# A nanobody against the helical face of RelE

A phenylalanine on one helix of RelE, an addiction module toxin from Bacillota, is the landmark of this site, with several nanobody side chains gathered around its ring. Hydrophobic residues lie beside it, bordered by acidic ones. Every statement about binding here is inferred from computed structures, and nothing has been measured.

Target sequence: MNRVDHQYFFDVDLPRIEGEFGDDMVFDEFLDCLDKAVHEIMKDPANEGASLTRPPLAPTYRKKKFHSMRRPPQGKKADMRLVYRCDIATNTLYVFGVGKRQPYKVDDIYEILNPRTPI

Starting nanobody: QWQLVESGGGLVQAGGSLRLSCTASGFTSPPYIVGWYRQTAGNEREWVAFIIKDYWINYADSVKGRFTISRDNAKNTVYLQMNSLKPEDTAVYYCAARGSVRGEFDHWGQGTPVTVSS

Predicted complex (target, then binder):
């Protein structure tokens, strides 16, 4: 499956998340968890993740919830969101963005992604 | 002190292939992010590709589909496989490393020249 990443995934999202965690080992583990989440989508793009519910990201994009750590405390909710779409005709995964889910905060991933140019 | 050494440059006919290597020494662990840059006479260095850890890879549009970056952490080496070479790929190729996504590339190799003849 081909993959296309939004220009801001590398230029904006990853640097922001690195700064938010502040710890090299925490960020390193996050990158591994993110890669796993992407791999899971690519193995089963029709069934992985969930549709988004609010414009402008809905209905175009889906979300994948994932934990930023390999062994989260039992019962802890997934703190991260990977926002993406799949094009079946071209067999391509479009990675739109990634970030923390922080309801009601200006740096919540959906607040960051809502004005972002579509891919 | 961190040192990066490029190898594999040379003269090749258009349509040919080369594999560049960048070997790092003096690190207690492999560099987090390794990139390739190139520079033609009279121009600034141009980004070509980078790899973060083992999986987050990006390419400049001008090389996408022709060049492949990869790494072998056991050898502390990053490769740039260059296929379907064109005369406009003629440049001095540099590898560079940095320890974080937010930082600037602060460790550079000496460069390895690549010439693609018509």
């Amino acid at each position: 499956m081909n993959r296309v990443d939004h220009q801001y995934f590398f230029d904006v999202d990853l640097p922001r998340i690195e700064g938010e965690f502040g710890d090299d080992m925490v960020f390193d583990e996050f990158l591994d968890c993110l890669d796993k989440a992407v791999h899971e989508i690519m193995k089963d793009p029709a069934n992985e993740g969930a549709s988004l519910t609010r414009p402008p990201l809905a209905p175009t994009y889906r979300k994948k919830k994932f934990h930023s750590m390999r062994r989260p405390p039992q019962g802890k909710k997934a703190d991260m969101r990977l926002v993406y779409r799949c094009d079946i005709a071209t067999n391509t995964l479009y990675v739109f963005g990634v970030g923390k889910r922080q309801p009601y905060k200006v740096d919540d991933i959906y607040e960051i992604l809502n004005p972002r140019t579509p891919i | 002190q961190w040192q990066l050494v490029e190898s594999g440059g040379g003269l090749v006919q258009a349509g040919g292939s080369l594999r560049l290597s960048c070997t790092a020494s003096g690190f207690t662990s492999p560099p987090y992010i390794v990139g390739w840059y190139r520079q033609t006479a009279g121009n600034e260095r141009e980004w070509v590709a980078f790899i973060i850890k083992d999986y987050w890879i990006n390419y400049a549009d001008s090389v996408k589909g022709r060049f492949t970056i990869s790494r072998d952490n056991a050898k502390n080496t990053v490769y740039l496989q260059m296929n379907s070479l064109k005369p406009e790929d003629t440049a001095v190729y540099y590898c560079a490393a940095r320890g974080s996504v937010r930082g600037e590339f602060d460790h550079w190799g000496q460069g390895t020249p690549v010439t693609v003849s018509s």

Numbering runs sequentially along each chain, with no antibody scheme. At the start, binder F50, I52, W56 and N58, all in CDR2, surround that phenylalanine, target F10. Binder K53 pairs with target D28 and D32, and binder Y55 hydrogen-bonds to the latter. In CDR1, binder Y32 rests on target F27 and L31, while in CDR3, binder V101 and R102 meet the helix carrying target P15 and E18. Each step edits the current lead, the best design so far, beginning with this one.

## CDR2 around target F10 and the aspartates

Step 1 is Y55R, and the variant seems, in prediction, to bind less strongly than the current lead. Binder Y55 lies against target D32 and D35 and hydrogen-bonds to D32, whereas arginine keeps only the D35 contact. Binder Y32 also loses target L31, and binder W56 loses target F10. A positive charge looks suited to these aspartates, but it apparently cannot replace the ring and its hydroxyl. Tyrosine stays.

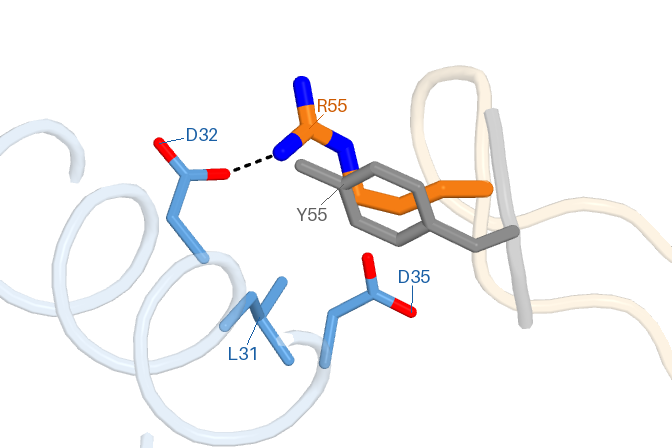
Binder Y55R beside target L31, D32 and D35, with the old side chain in gray, the new one in orange and target residues in blue. These views use one predicted model apiece and draw its polar contacts as dashes; the text follows the consensus of the predictions, so the two can differ.

Step 2 sets W56Y against the current lead: a large predicted advantage to the lead. Binder W56 spreads across target R3, F9, F10, L34, D35 and V38. The tyrosine variant cannot be placed reliably, so there are no new contacts to read. One possibility is that this largely hydrophobic patch takes poorly to a hydroxyl at the ring's tip. The edit is dropped.

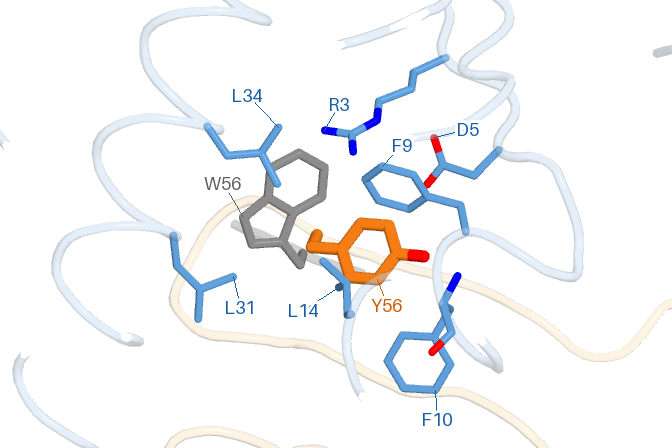
Binder W56Y among target R3, D5, F9, F10, L14, L31 and L34.

Step 3 is I52F, which according to the structural model decreases binding. Binder I52 sits against target F10, and with phenylalanine there the complex has no dependable arrangement. Aromatic rings can pair well, but the larger side chain may crowd a space already shared with binder F50, W56 and N58. Isoleucine stays.

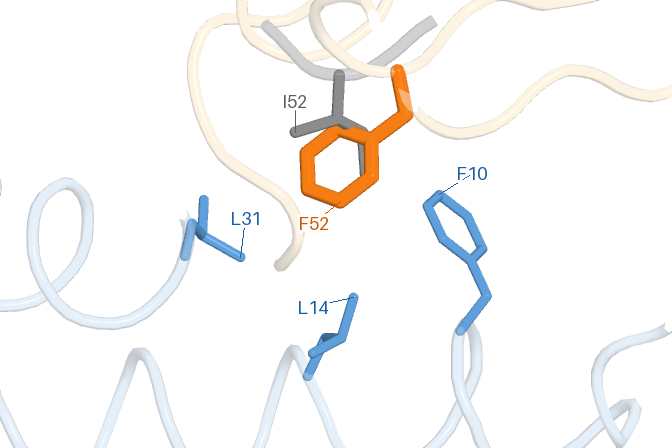
Binder I52F with target F10, L14 and L31.

## CDR3 beside target E18

Step 4, S100N, appears in the computation to compromise binding. Binder S100 only grazes target E18, and the asparagine variant yields no trustworthy complex. So faint a starting contact does not explain the loss, and the lead is unchanged.

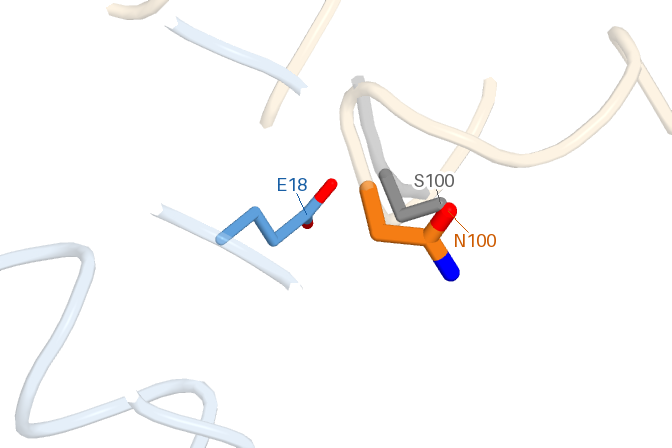
Binder S100N next to target E18.

Step 5 is S100I, and this variant is predicted to bind far less strongly than the current lead. Again its placement is uncertain. Isoleucine is hydrophobic and branches close to the backbone, so it might suit the acidic surroundings poorly or disturb the loop, though no contact confirms either idea. Serine stays.

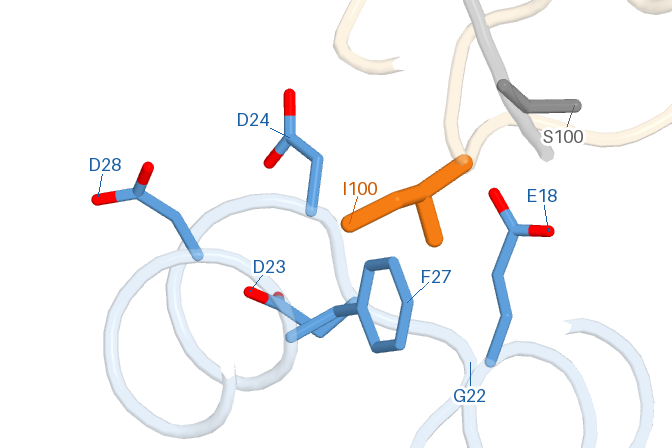
Binder S100I with target E18, G22, D23, D24, F27 and D28.

## CDR1 and CDR3 around target F27

Step 6 compares Y32L with the current lead: the predicted advantage goes to the variant. Binder Y32 touches target F27 and L31, while leucine touches F27 alone. Elsewhere, binder Y55 gains a backbone hydrogen bond to target R3, and binder V101 settles against target E18. A smaller hydrophobic side chain may cover F27 adequately while letting the other loops seat better. Y32L is carried forward.

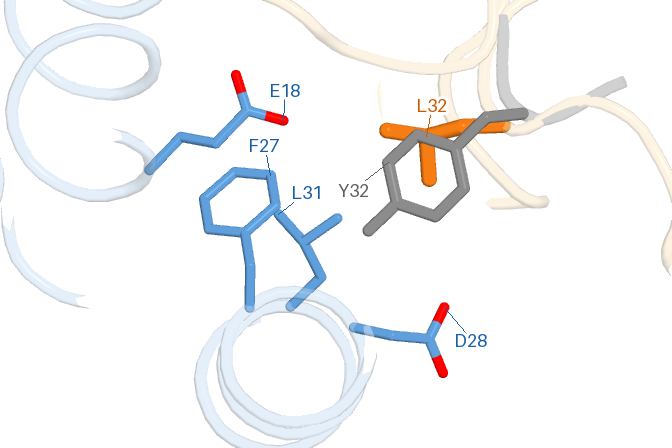
Binder Y32L with target E18, F27, D28 and L31.

Step 7, V101Y, decreases binding according to the model. Binder V101 nestles among target L14, P15, E18 and F27, with its backbone hydrogen-bonded to E18. Tyrosine keeps most of this and adds a hydrogen bond to the backbone of target F10, but gives up the packing against E18. The added bond apparently brings no net benefit, and valine stays.

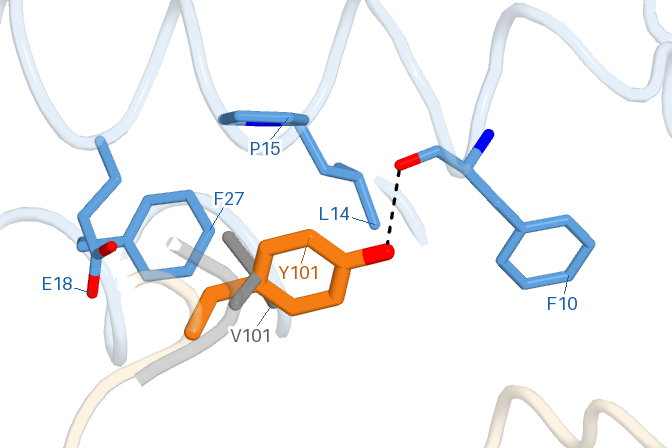
Binder V101Y among target F10, L14, P15, E18 and F27.

## From target R3 to the acidic helix

Step 8, I57A, appears to boost predicted binding greatly. Binder I57 only brushes target D5 and F10, whereas A57 makes a backbone hydrogen bond to target R3, on a strand. Binder Y55 trades its own bond to R3 for hydrogen bonds to the backbone of target L31 and D32, and binder I33 reaches target F10. Binder L32 loses target F27, and binder N58 loses F10. Since alanine's new bond uses the main chain, trimming the side chain plausibly lets CDR2 approach the strand more easily. I57A joins the lead.

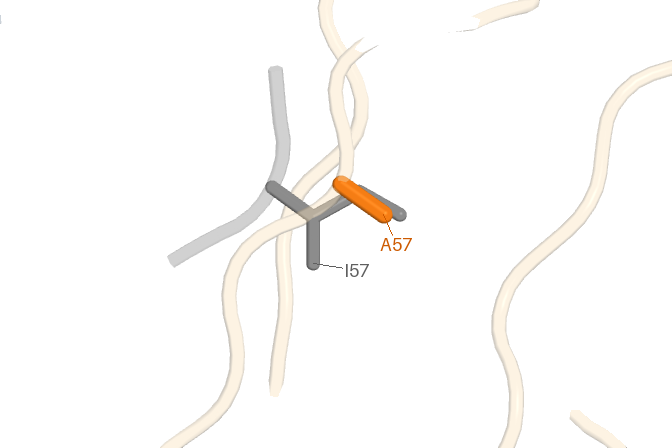
Binder I57A, with no target residue close enough to be drawn.

Step 9 is K53R, and the variant is expected to bind less strongly than the current lead. Binder K53 forms salt bridges with target D28 and D32 and lies along D28 and L31. Arginine keeps the bridges, adds another to target D35 and hydrogen-bonds to the D28 backbone. However, binder I33 and I52 both leave target F10, and binder Y55 loses its bond to target L31 while picking up target R3 and H39. The extra polar contacts may come at the expense of hydrophobic packing. Lysine stays.

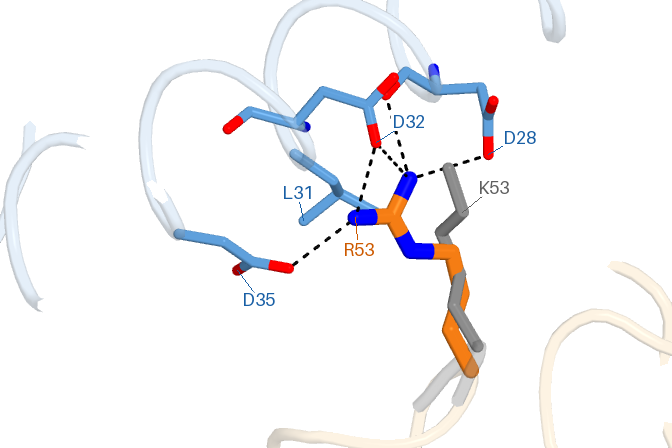
Binder K53R with target D28, L31, D32 and D35.

Step 10 sets I33V/W56F against the current lead: a predicted advantage to the variant. Binder V33 no longer reaches target F10. Binder F56 gives up tryptophan's contacts with target D5 and V38, including the hydrogen bond to D5, but keeps R3, F9 and L34 and adds F10, L31 and D35.

Binder L32 regains target F27, binder N58 regains target F10, and binder S100 hydrogen-bonds to target E18. The bonds that binder Y55 and A57 acquired in step 8 disappear. A plain phenyl ring may fit better between the target's helices, but the edits arrive together and neither can take the credit alone. Both are carried forward.

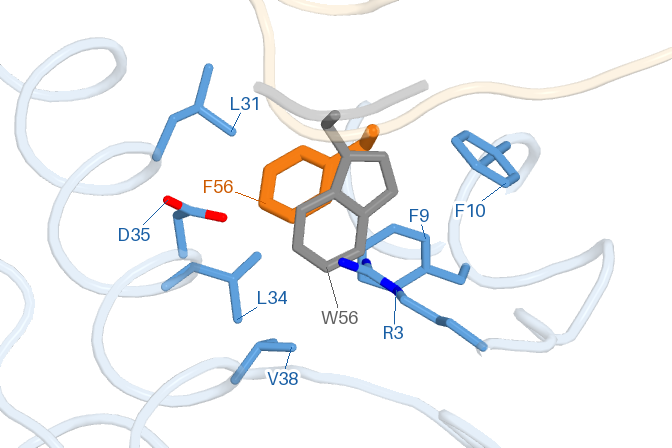
Binder W56F among target R3, F9, F10, L31, L34, D35 and V38.

## CDR3 along target P15 and E18

Step 11 repeats V101Y on the updated lead, and according to the model it leaves binding about the same. Tyrosine again bonds to the backbone of target F10 and loses valine's packing against target E18. This time it also lies against F10, while binder S100 loses its bond to E18. The gains and losses may cancel, and comparison with step 7 suggests that an edit's effect depends on the surrounding design. Valine stays.

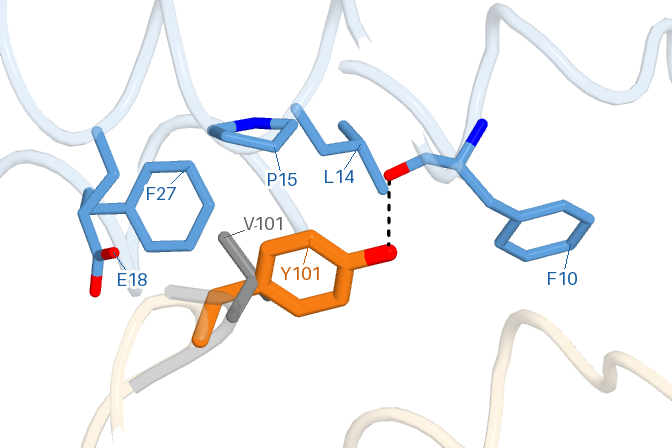
Binder V101Y with target F10, L14, P15, E18 and F27.

Step 12, R102K, appears neutral in the prediction. Binder R102 touches target P15 and E18, holding E18 by a salt bridge and a backbone hydrogen bond. Lysine keeps only the P15 contact. The contacts alone would suggest a loss, but exposed salt bridges often add little because water competes for both partners. The lead keeps arginine.

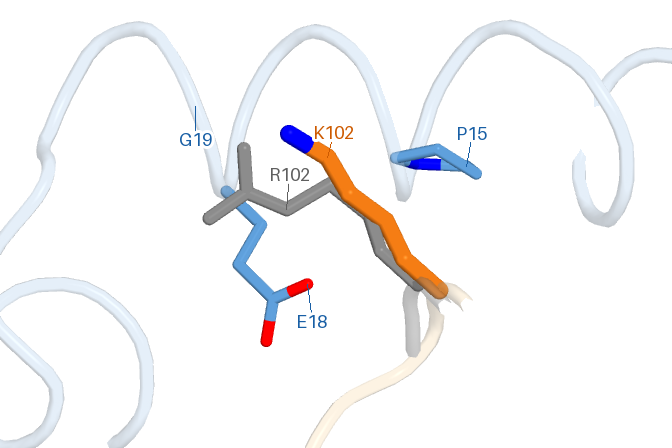
Binder R102K beside target P15, E18 and G19.

Step 13 is E104P, and the modelled variant seems to bind about as strongly as the current lead. Neither glutamate nor proline makes a lasting contact with the target from this binder position. The loop apparently tolerates both the lost charge and the stiffer backbone. The edit is not kept.

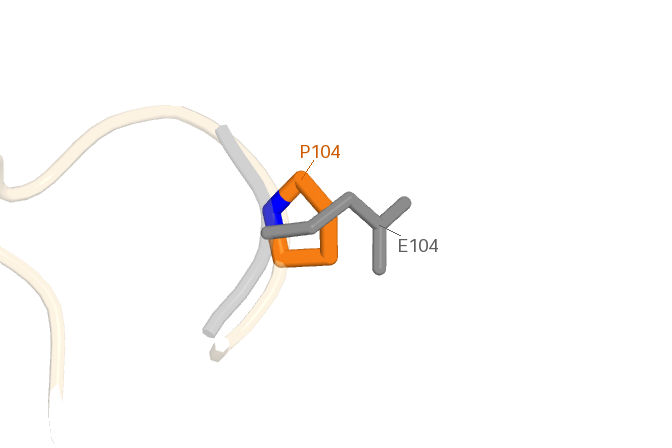
Binder E104P, with no target residue near enough to be drawn.

## The hydrophobic patch and its acidic border

Step 14 compares F56Y with the current lead: the predicted advantage lies with the lead. Binder Y56 touches the same target residues as phenylalanine and adds hydrogen bonds to the backbone of target L31 and D35. Burying a hydroxyl means stripping away its water, and these bonds may not repay that cost. This reading also fits tyrosine's result in step 2. Phenylalanine stays.

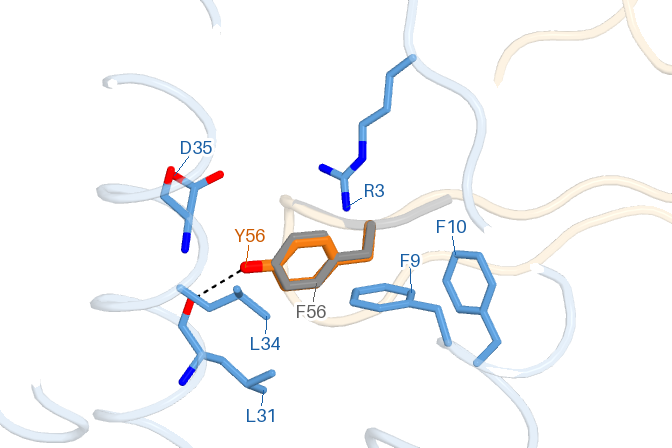
Binder F56Y among target R3, F9, F10, L31, L34 and D35.

Step 15, S100K, leaves modelled binding essentially unaffected. Binder K100 exchanges serine's hydrogen bond to target E18 for packing against it and a salt bridge with target D24, while binder V101 loses its packing against E18. A flexible, positive side chain may suit this acidic border better than asparagine or isoleucine, although those were tried on an earlier lead. Serine stays.

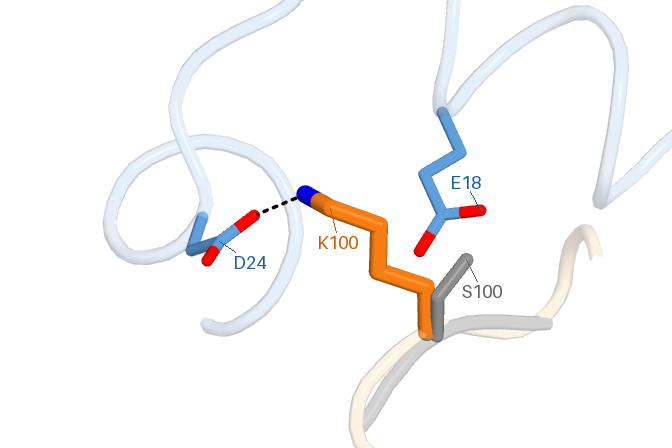
Binder S100K with target E18 and D24.

Step 16, L32K/I52H, appears to compromise predicted binding severely. In the lead, binder L32 covers target F27 and binder I52 covers target F10, but the variant settles into no credible complex. Both edits put a polar group where a hydrophobic side chain meets an aromatic ring, which is a likely cause, though their shares cannot be separated. Neither is kept.

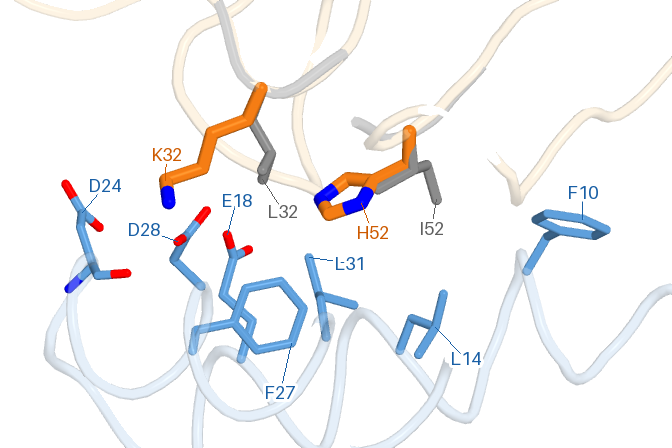
Binder L32K/I52H laid onto the earlier design's pose, with target F10, L14, E18, D24, F27, D28 and L31.

Step 17 is F56I, and the variant is predicted to bind less strongly than the current lead. Binder I56 keeps target F9 and F10 but loses R3, L31, L34 and D35. Binder I52 also leaves F10, and binder Y55 swaps its packing against target D32 for bonds to the backbone of target L31 and D32. Hydrophobicity alone seems insufficient here, since isoleucine lacks the ring's reach and flat surface. Phenylalanine stays.

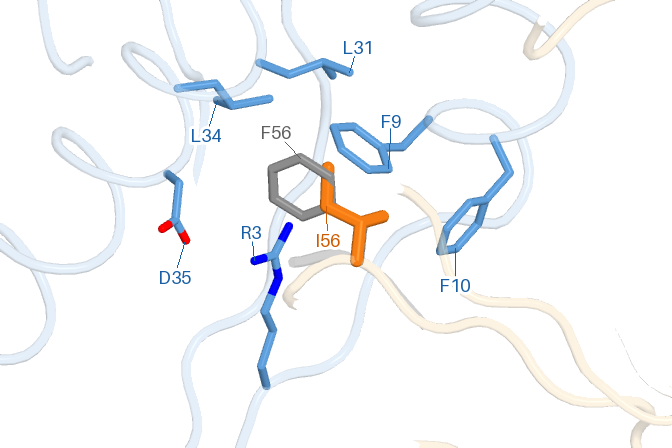
Binder F56I with target R3, F9, F10, L31, L34 and D35.

Step 18 sets G99F against the current lead: a predicted tie. Binder G99 has no consistent contact with the target, and phenylalanine only skims target E18. The added ring apparently finds little surface to cover, and the lead is unchanged.

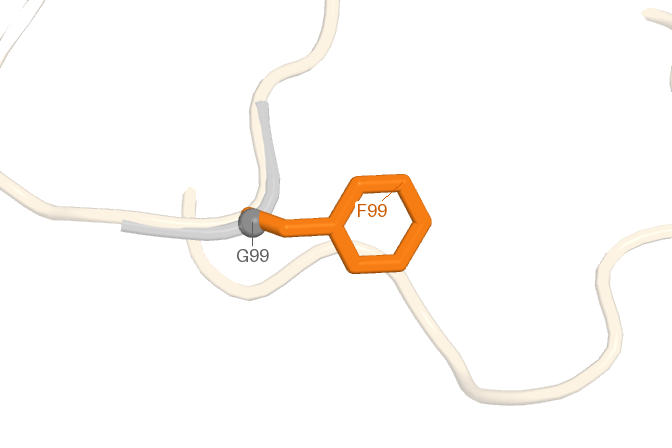
Binder G99F, with no target residue close enough to be drawn.

## The whole interface

The best design overall is the lead from step 10, carrying Y32L/I33V/W56F/I57A. It is predicted to bind far better than the start, and its interface is modelled with confidence.

Final nanobody: QWQLVESGGGLVQAGGSLRLSCTASGFTSPPLVVGWYRQTAGNEREWVAFIIKDYFANYADSVKGRFTISRDNAKNTVYLQMNSLKPEDTAVYYCAARGSVRGEFDHWGQGTPVTVSS

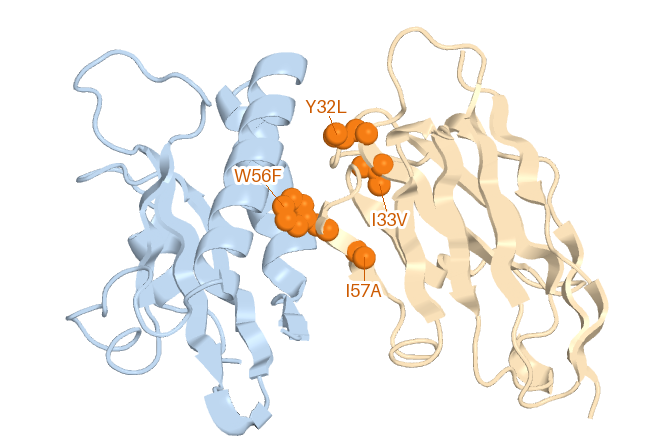
The whole final complex, with the target in pale blue, the binder in pale orange and the side chains that differ from the start as orange spheres.

The predictions favor a closely fitted hydrophobic center supplied by CDR2. Binder F50, I52, F56 and N58 surround target F10. Position 56 does best with an aromatic ring lacking a hydroxyl, with phenylalanine preferred when accompanied by V33, and position 52 with the aliphatic isoleucine. Smaller side chains are favored nearby: alanine over isoleucine at binder position 57, and leucine over tyrosine at binder position 32, facing target F27.

Around that center, the predictions favor binder K53 and Y55 against target D28, D32 and D35. In CDR3, the compact V101 is enough to cover target L14, P15 and F27 while its backbone bonds to target E18. Binder position 100 accepts serine or lysine and position 102 arginine or lysine, while the edits tried at 99 and 104 make little difference.

The predictions disfavor tyrosine or isoleucine at binder position 56, phenylalanine at 52, polar replacements at 32 and 52 together, asparagine or isoleucine at 100, and arginine at 53 or 55. Acidic as this surface is, they favor preserving the packing around target F10 over adding salt bridges or hydrogen bonds.